# Nanobody variants against EutN

On the bacterial ethanolamine utilization protein EutN, this nanobody covers a strand near the C-terminus, the neighboring N-terminus and nearby loops. Its CDR3 runs along the strand, backbone to backbone, while CDR1, CDR2 and some framework residues meet the surrounding surface.

Target sequence: MTLCRVTGSVTTTIKHESLRGKTLLVCQPIDPATGADRGKTMVAVDTVQAGVGDTVLVLDEGTAARKILGEPAAPIRTVITAIVDTVIVDGA

Starting nanobody: EVQLVESGGGLVQPGGSLRLSCAASGFTFESLLDYWVRQAPGKGLEWVSEIFDGNGDTKYPQSVRGRFTISRDNAKNTLYLQMNSLRPEDTAVYYCAKAELEPLSPLRVRLRIVRGQGTLVTVSS

Modelled complex:
């Protein structure tokens, strides 16, 4: 799983049947230690009602993503699985 | 509460090798990843390596790629950093860290990052 910041959403007029009614968000991978951007953005299906500015966990594994979505033939490999409410950095 | 204890730091000549160890105990929540960061004198924290708990994927910044290797022994709850071809610019305090996922609700988590007290690595002739 990858820690990401949600940076946007995707609107499309071209519909794959398996993506109908699903929300697609643009996710920027971030460094857990510093919060800095790390790597290229990805598009993920939102199952957690995340919004722009949220920190999220993204699953990037096609078999697991399709199982979570209930879409075994879907052309999708990435799913937002949780919102990170807070980050606690502690020496305790 | 998670506790992390680093060891294996010391003085080594340029071109030498060291293996750092990080013993972990007191786990409370599901682990997301383990990682190493370092702080050179007068500098901020620099990420050095990470290993994901689920699939064991590893990642490295360009500054250490090919020289450093992160690994984990789950039976011993111990994280390692093998450092080869050491250079003077690798001189730093090295910290291990663990990121855990505290569930708050079915859809929301708190990310808990625990870092050890560090072990000093000095690379000098």
């Amino acid at each position: 799983m990858t820690l990401c910041r949600v940076t946007g959403s995707v609107t499309t007029t071209i519909k794959h049947e398996s993506l109908r009614g699903k929300t697609l968000l643009v996710c920027q991978p971030i460094d857990p230690a510093t919060g800095a951007d790390r790597g290229k953005t990805m598009v993920a299906v939102d199952t957690v009602q995340a919004g722009v500015g949220d920190t999220v966990l993204v699953l990037d594994e096609g078999t697991a993503a399709r199982k979570i979505l209930g879409e075994p033939a879907a052309p999708i490999r990435t799913v937002i699985t949780a919102i990170v409410d807070t980050v606690i950095v502690d020496g305790a | 509460e998670v506790q992390l204890v680093e060891s294996g730091g010391g003085l080594v000549q340029p071109g030498g090798s060291l293996r750092l160890s990080c013993a972990a105990s007191g786990f409370t929540f599901e682990s997301l990843l383990d990682y190493w960061v370092r702080q050179a004198p007068g500098k901020g924290l620099e990420w050095v390596s990470e290993i994901f708990d689920g699939n064991g994927d590893t990642k490295y910044p360009q500054s250490v790629r090919g020289r450093f290797t992160i690994s984990r022994d789950n039976a011993k709850n111990t994280l390692y950093l093998q450092m080869n071809s050491l250079r003077p610019e690798d001189t730093a305090v090295y910290y291990c860290a663990k990121a855990e996922l505290e569930p708050l609700s079915p859809l929301r988590v708190r990310l808990r990052i625990v870092r050890g007290q560090g072990t000093l690595v000095t690379v000098s002739s």

All structures and effects of sequence changes described here are computed, not measured. Residues are numbered sequentially along each chain, without an antibody numbering scheme. Each mutant is compared with the baseline, the best design up to that point.

## Arginine 112 to tyrosine

Arg112, in CDR3, only grazes the target's Ile88. The tyrosine mutant is predicted to bind better and becomes the baseline. Its ring rests against Ile88, probably a better partner for that nonpolar side chain, and the binder's Tyr35 gains a hydrogen bond to the backbone of target Ala33.

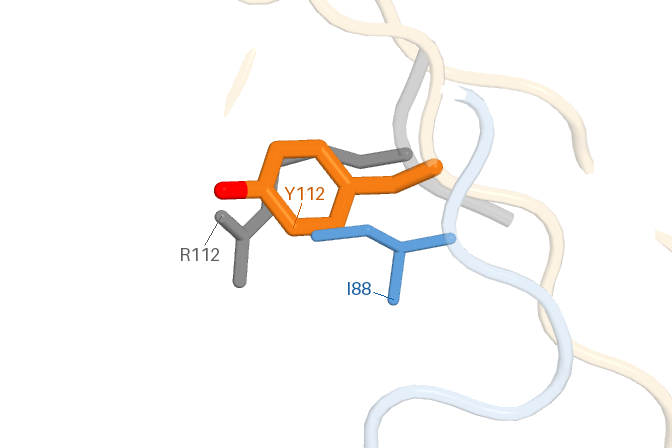
Arginine 112 (gray) to tyrosine (orange), with target Ile88 (blue). Dashes in these pictures mark polar contacts in a single prediction; the text counts only contacts that most of the models share.

## Arginine 108 to lysine

Arg108 of CDR3 lies against target Ile83 and Asp85, forming a salt bridge with the latter. Lysine leaves predicted binding about the same and is not kept. It touches only Ile83, which suggests that the salt bridge is dispensable.

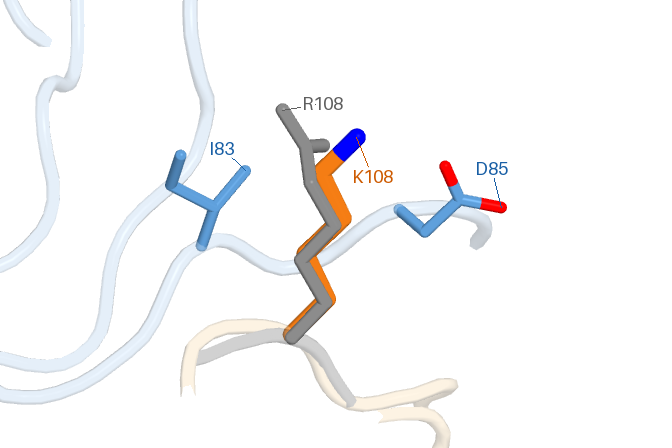
Arginine 108 to lysine, beside target Ile83 and Asp85.

## Valine 109 to alanine

In CDR3, Val109 packs against target Ala82 and Val84, and its backbone hydrogen-bonds to Ile83 and Asp85. With alanine, the modelled interaction gets weaker. The backbone bonds survive but the packing disappears, so a methyl group seems too small here.

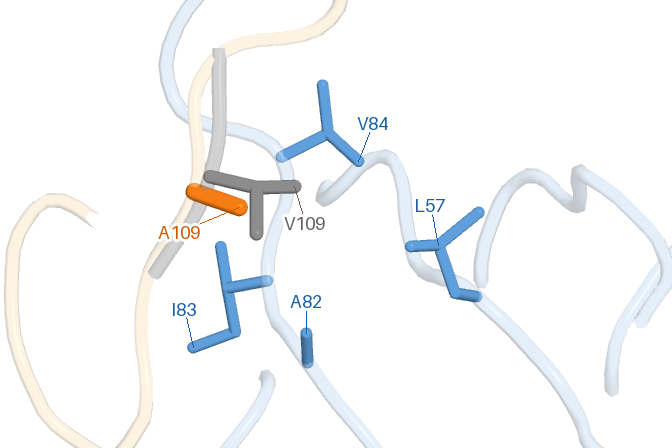
Valine 109 to alanine, near target Ala82 and Val84.

## Tyrosine 35 to isoleucine

Tyr35, in CDR1, rests on target Pro32 and Ala33 and hydrogen-bonds to the Ala33 backbone. The calculation rates isoleucine about equal, and tyrosine stays. Isoleucine covers both residues without the hydrogen bond, so packing appears sufficient in this baseline.

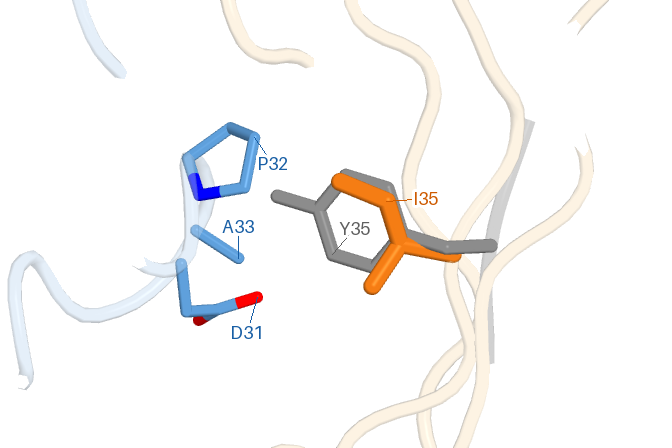
Tyrosine 35 to isoleucine, by target Asp31, Pro32 and Ala33.

## Isoleucine 113 to tyrosine

Ile113 of CDR3 contacts target Pro32, Val87 and Val89, with backbone hydrogen bonds to Ile88 and Asp90. Tyrosine is predicted to impair binding. The Val87 contact and the hydrogen bond from binder Tyr35 are lost with nothing gained, which may account for the result.

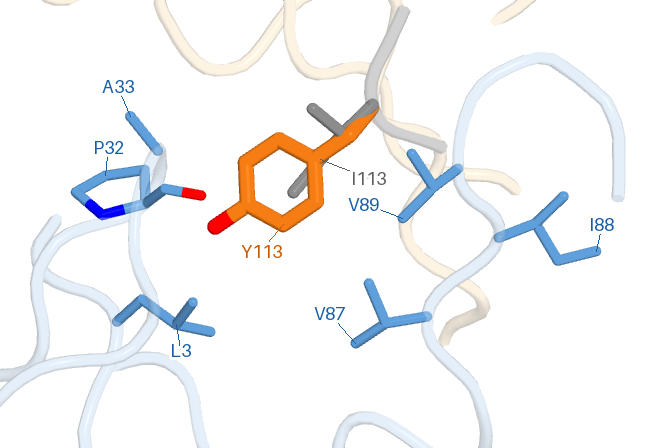
Isoleucine 113 to tyrosine, among target Pro32, Val87 and Val89.

## Phenylalanine 52 to methionine

Phe52, in CDR2, leans on the target's Met1. Changing it to methionine makes little predicted difference, so the baseline stands. The new side chain also meets Met1, as does binder Leu32, implying that an aromatic ring is unnecessary.

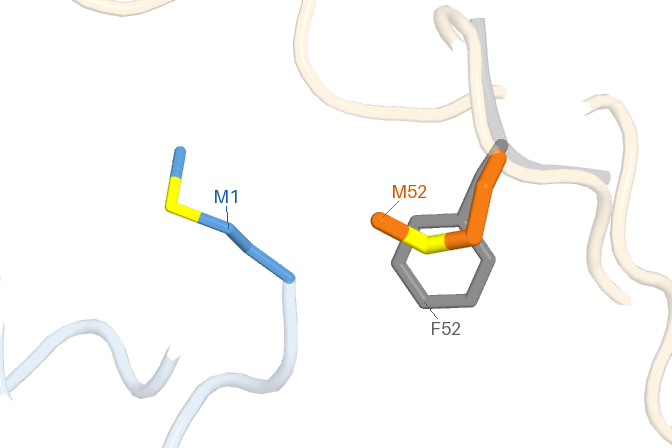
Phenylalanine 52 to methionine, next to target Met1.

## Arginine 110 to phenylalanine

Arg110 of CDR3 stretches over target Thr86 and Ile88. Phenylalanine is strongly disfavored by the calculation. No reliable binding arrangement emerges, leaving no contacts to interpret; a rigid ring may be a poor substitute for a flexible chain with a polar tip.

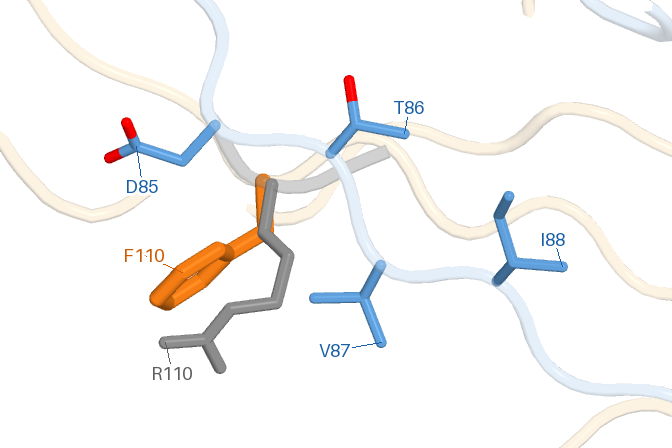
Arginine 110 to phenylalanine, over target Thr86 and Ile88.

## Isoleucine 113 to methionine

Methionine replaces the isoleucine that sits among target Pro32, Val87 and Val89. This mutant is predicted to bind worse. Met113 keeps the same partners, but binder Tyr35 loses its Pro32 packing and its bond to Ala33, so the cost may be indirect.

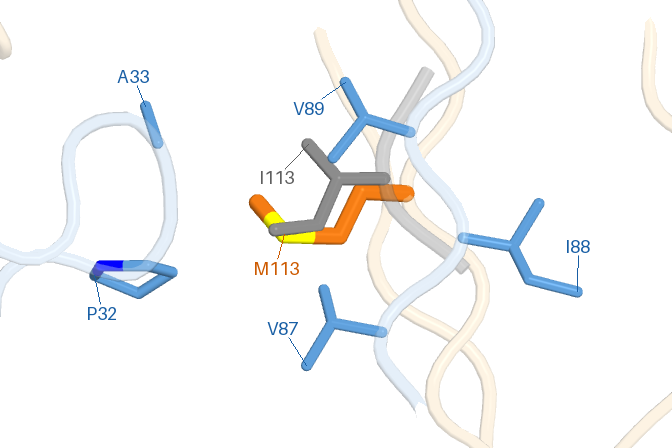
Isoleucine 113 to methionine, with target Pro32, Val87 and Val89.

## Leucine 107 to arginine

Leu107, in CDR3, touches target Val48 and pairs with the backbone of Ile83. The modelled interaction is about as strong with arginine, which is not carried forward. Arg107 retains those contacts and hydrogen-bonds to target Gln49, while binder Tyr35 loses its bond to Ala33. Arginine's hydrocarbon stem probably stands in for leucine.

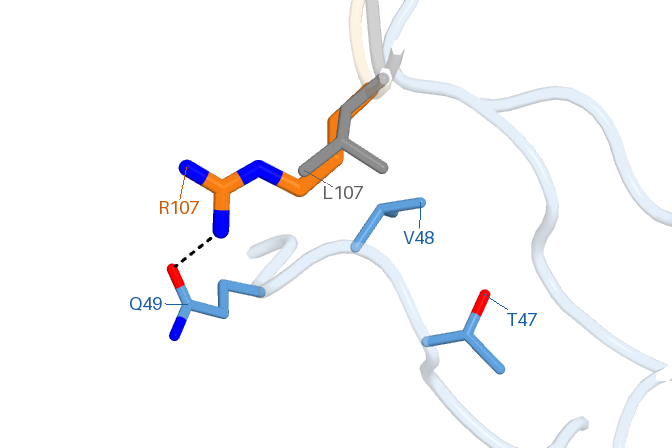
Leucine 107 to arginine, near target Thr47, Val48 and Gln49.

## Leucine 111 to serine

Leu111 of CDR3 nestles against target Leu3 and Val87, its backbone bonded to Thr86 and Ile88. Serine is predicted to destabilize the complex greatly. The nanobody can no longer be placed with confidence, plausibly because a small polar group cannot cover this hydrophobic patch.

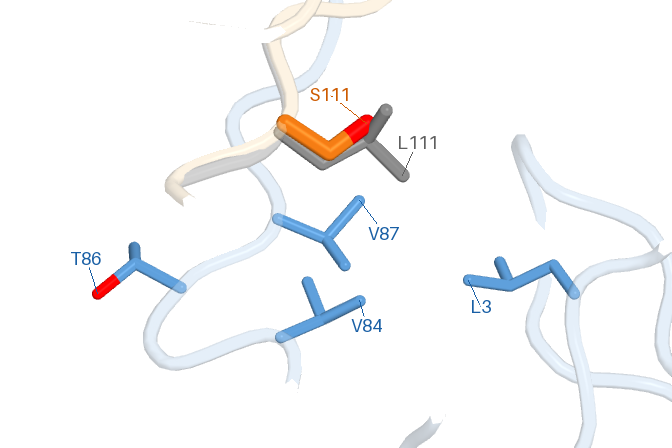
Leucine 111 to serine, facing target Leu3 and Val87.

## Isoleucine 113 to tryptophan

Here tryptophan takes the place of Ile113, which contacts target Pro32, Val87 and Val89. The change is predicted to improve binding and joins the baseline. Trp113 gives up Val87 but adds packing on Ala33 and Asp90, with the backbone pairing intact. Binder Tyr35 again loses its hydrogen bond. The larger ring's reach probably offsets these losses in a way tyrosine cannot.

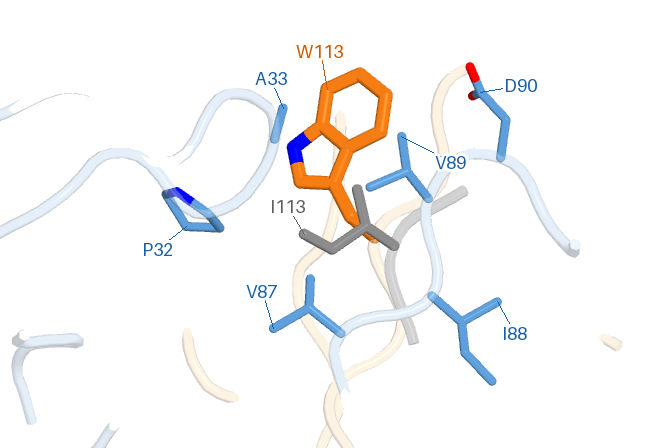
Isoleucine 113 to tryptophan, among target Pro32, Ala33, Val89 and Asp90.

## Arginine 110 to isoleucine

In this baseline, Arg110 lies across target Thr86 and Ile88 and also hydrogen-bonds to Thr86. The modelled interaction gets much weaker with isoleucine. Local packing remains, but the hydrogen bond goes, and target Asp90 loses its salt bridge to binder Arg115 and its packing with Trp113. Together with the phenylalanine result, this suggests that nonpolar bulk alone is inadequate.

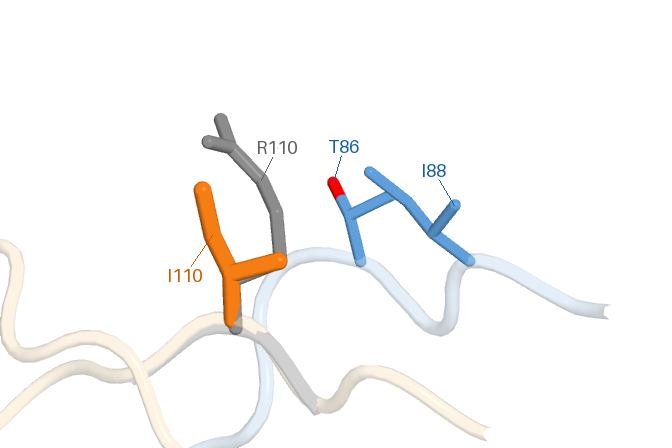
Arginine 110 to isoleucine, beside target Thr86 and Ile88.

## Phenylalanine 52 to aspartate

Phe52 now makes only glancing contact with target Met1. The aspartate mutant is predicted to bind far better and is the new baseline. Asp52 hydrogen-bonds to the Met1 backbone, and binder Lys59 gains a hydrogen bond to target Thr2, though it also nears Arg38. A small carboxylate likely suits the polar N-terminal backbone better than phenylalanine or methionine does.

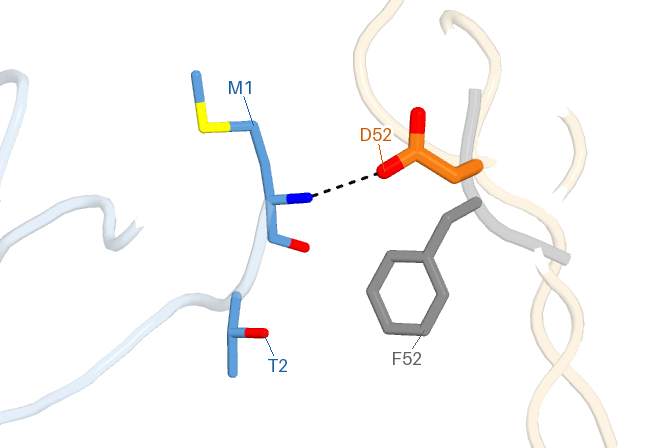
Phenylalanine 52 to aspartate, by target Met1 and Thr2.

## Lysine 59 to histidine

Lys59, in CDR2, hydrogen-bonds to target Thr2 close to the similarly charged Arg38. The calculation disfavors histidine. It makes no consistent contact with the target, so the Thr2 bond seems to outweigh any relief from repulsion.

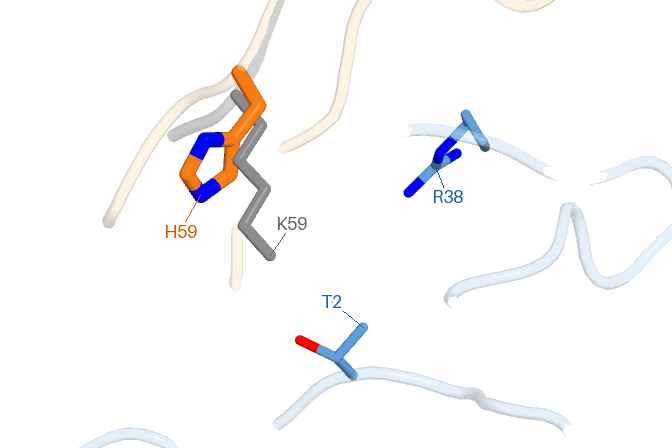
Lysine 59 to histidine, near target Thr2 and Arg38.

## Arginine 108 to glycine

Glycine removes the side chain that covers target Ile83 and forms a salt bridge with Asp85. This is predicted to impair binding severely, and the model finds no dependable complex. Since lysine is tolerated, lost packing or added backbone flexibility is a likelier cause than the missing salt bridge.

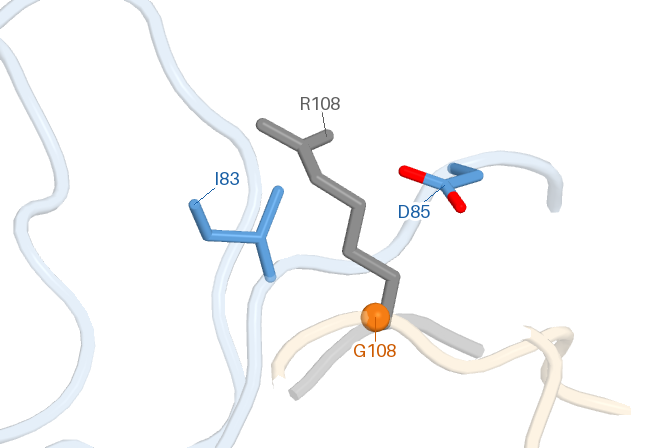
Arginine 108 to glycine, with target Ile83 and Asp85.

## Leucine 111 to asparagine

Leu111, the partner of target Leu3 and Val87, becomes a polar residue of similar size. The mutant is predicted to bind far worse. As with serine, its placement is uncertain, which points to a need for hydrophobic character and not just volume.

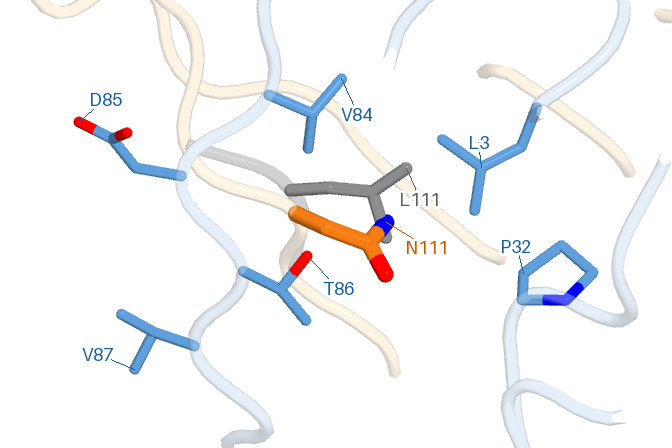
Leucine 111 to asparagine, next to target Leu3 and Val87.

## Valine 109 to phenylalanine

An aromatic ring replaces the valine that contacts target Ala82 and Val84. Predicted binding hardly moves, and valine is retained. Phe109 keeps Ala82 and the backbone bonds but loses Val84; unlike alanine, it apparently still supplies enough nonpolar surface.

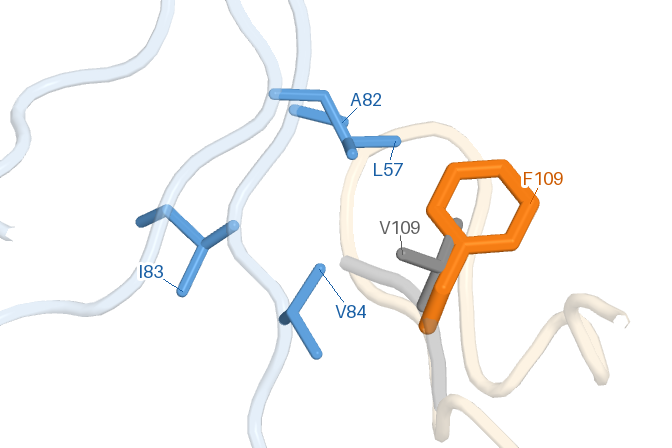
Valine 109 to phenylalanine, near target Leu57, Ala82 and Val84.

## Tyrosine 35 to isoleucine, alongside Asp52 and Trp113

In the current baseline, Tyr35 packs only against target Pro32. This time isoleucine is predicted to destabilize the complex markedly. Ile35 merely brushes target Ala33, while binder Trp113 trades its Ala33 packing for a hydrogen bond to the Pro32 backbone. Tyr35 may help seat the tryptophan, although Asp52 is also new since the earlier, neutral comparison.

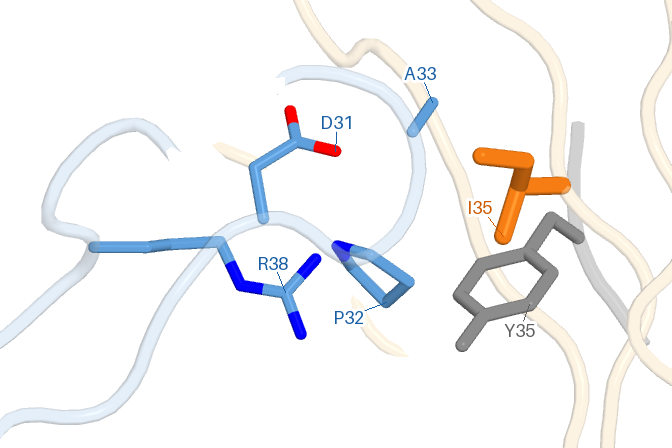
Tyrosine 35 to isoleucine, with target Pro32, Ala33 and Arg38.

## The resulting design

The best design combines arginine 112 to tyrosine, isoleucine 113 to tryptophan and phenylalanine 52 to aspartate. It is predicted to bind far better than the start, with a confidently modelled interface.

Final sequence: EVQLVESGGGLVQPGGSLRLSCAASGFTFESLLDYWVRQAPGKGLEWVSEIDDGNGDTKYPQSVRGRFTISRDNAKNTLYLQMNSLRPEDTAVYYCAKAELEPLSPLRVRLYWVRGQGTLVTVSS

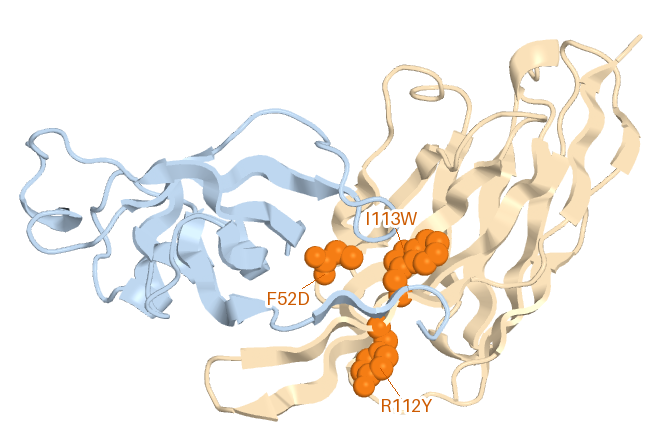
The whole complex, with EutN pale blue, the nanobody pale orange and the changed side chains as orange spheres.

## What EutN wants from a binder

The predictions favor a CDR3 that pairs with the target backbone from Ile83 to Asp90. Along that stretch of the binder, they favor a nonpolar residue larger than alanine at 109, leucine at 111, tyrosine at 112 and tryptophan at 113. Arginine is preferred at 110, whereas 108 accepts arginine or lysine, and 107 leucine or arginine.

Outside CDR3, the calculation favors hydrogen bonding to the target's N-terminus through Asp52 and Lys59, and tyrosine at 35 once Asp52 and Trp113 are present. It disfavors polar residues at 111, nonpolar replacements at 110, glycine at 108, alanine at 109, histidine at 59, and tyrosine or methionine at 113. As position 35 shows, a change predicted to be harmless in one design can be costly in another.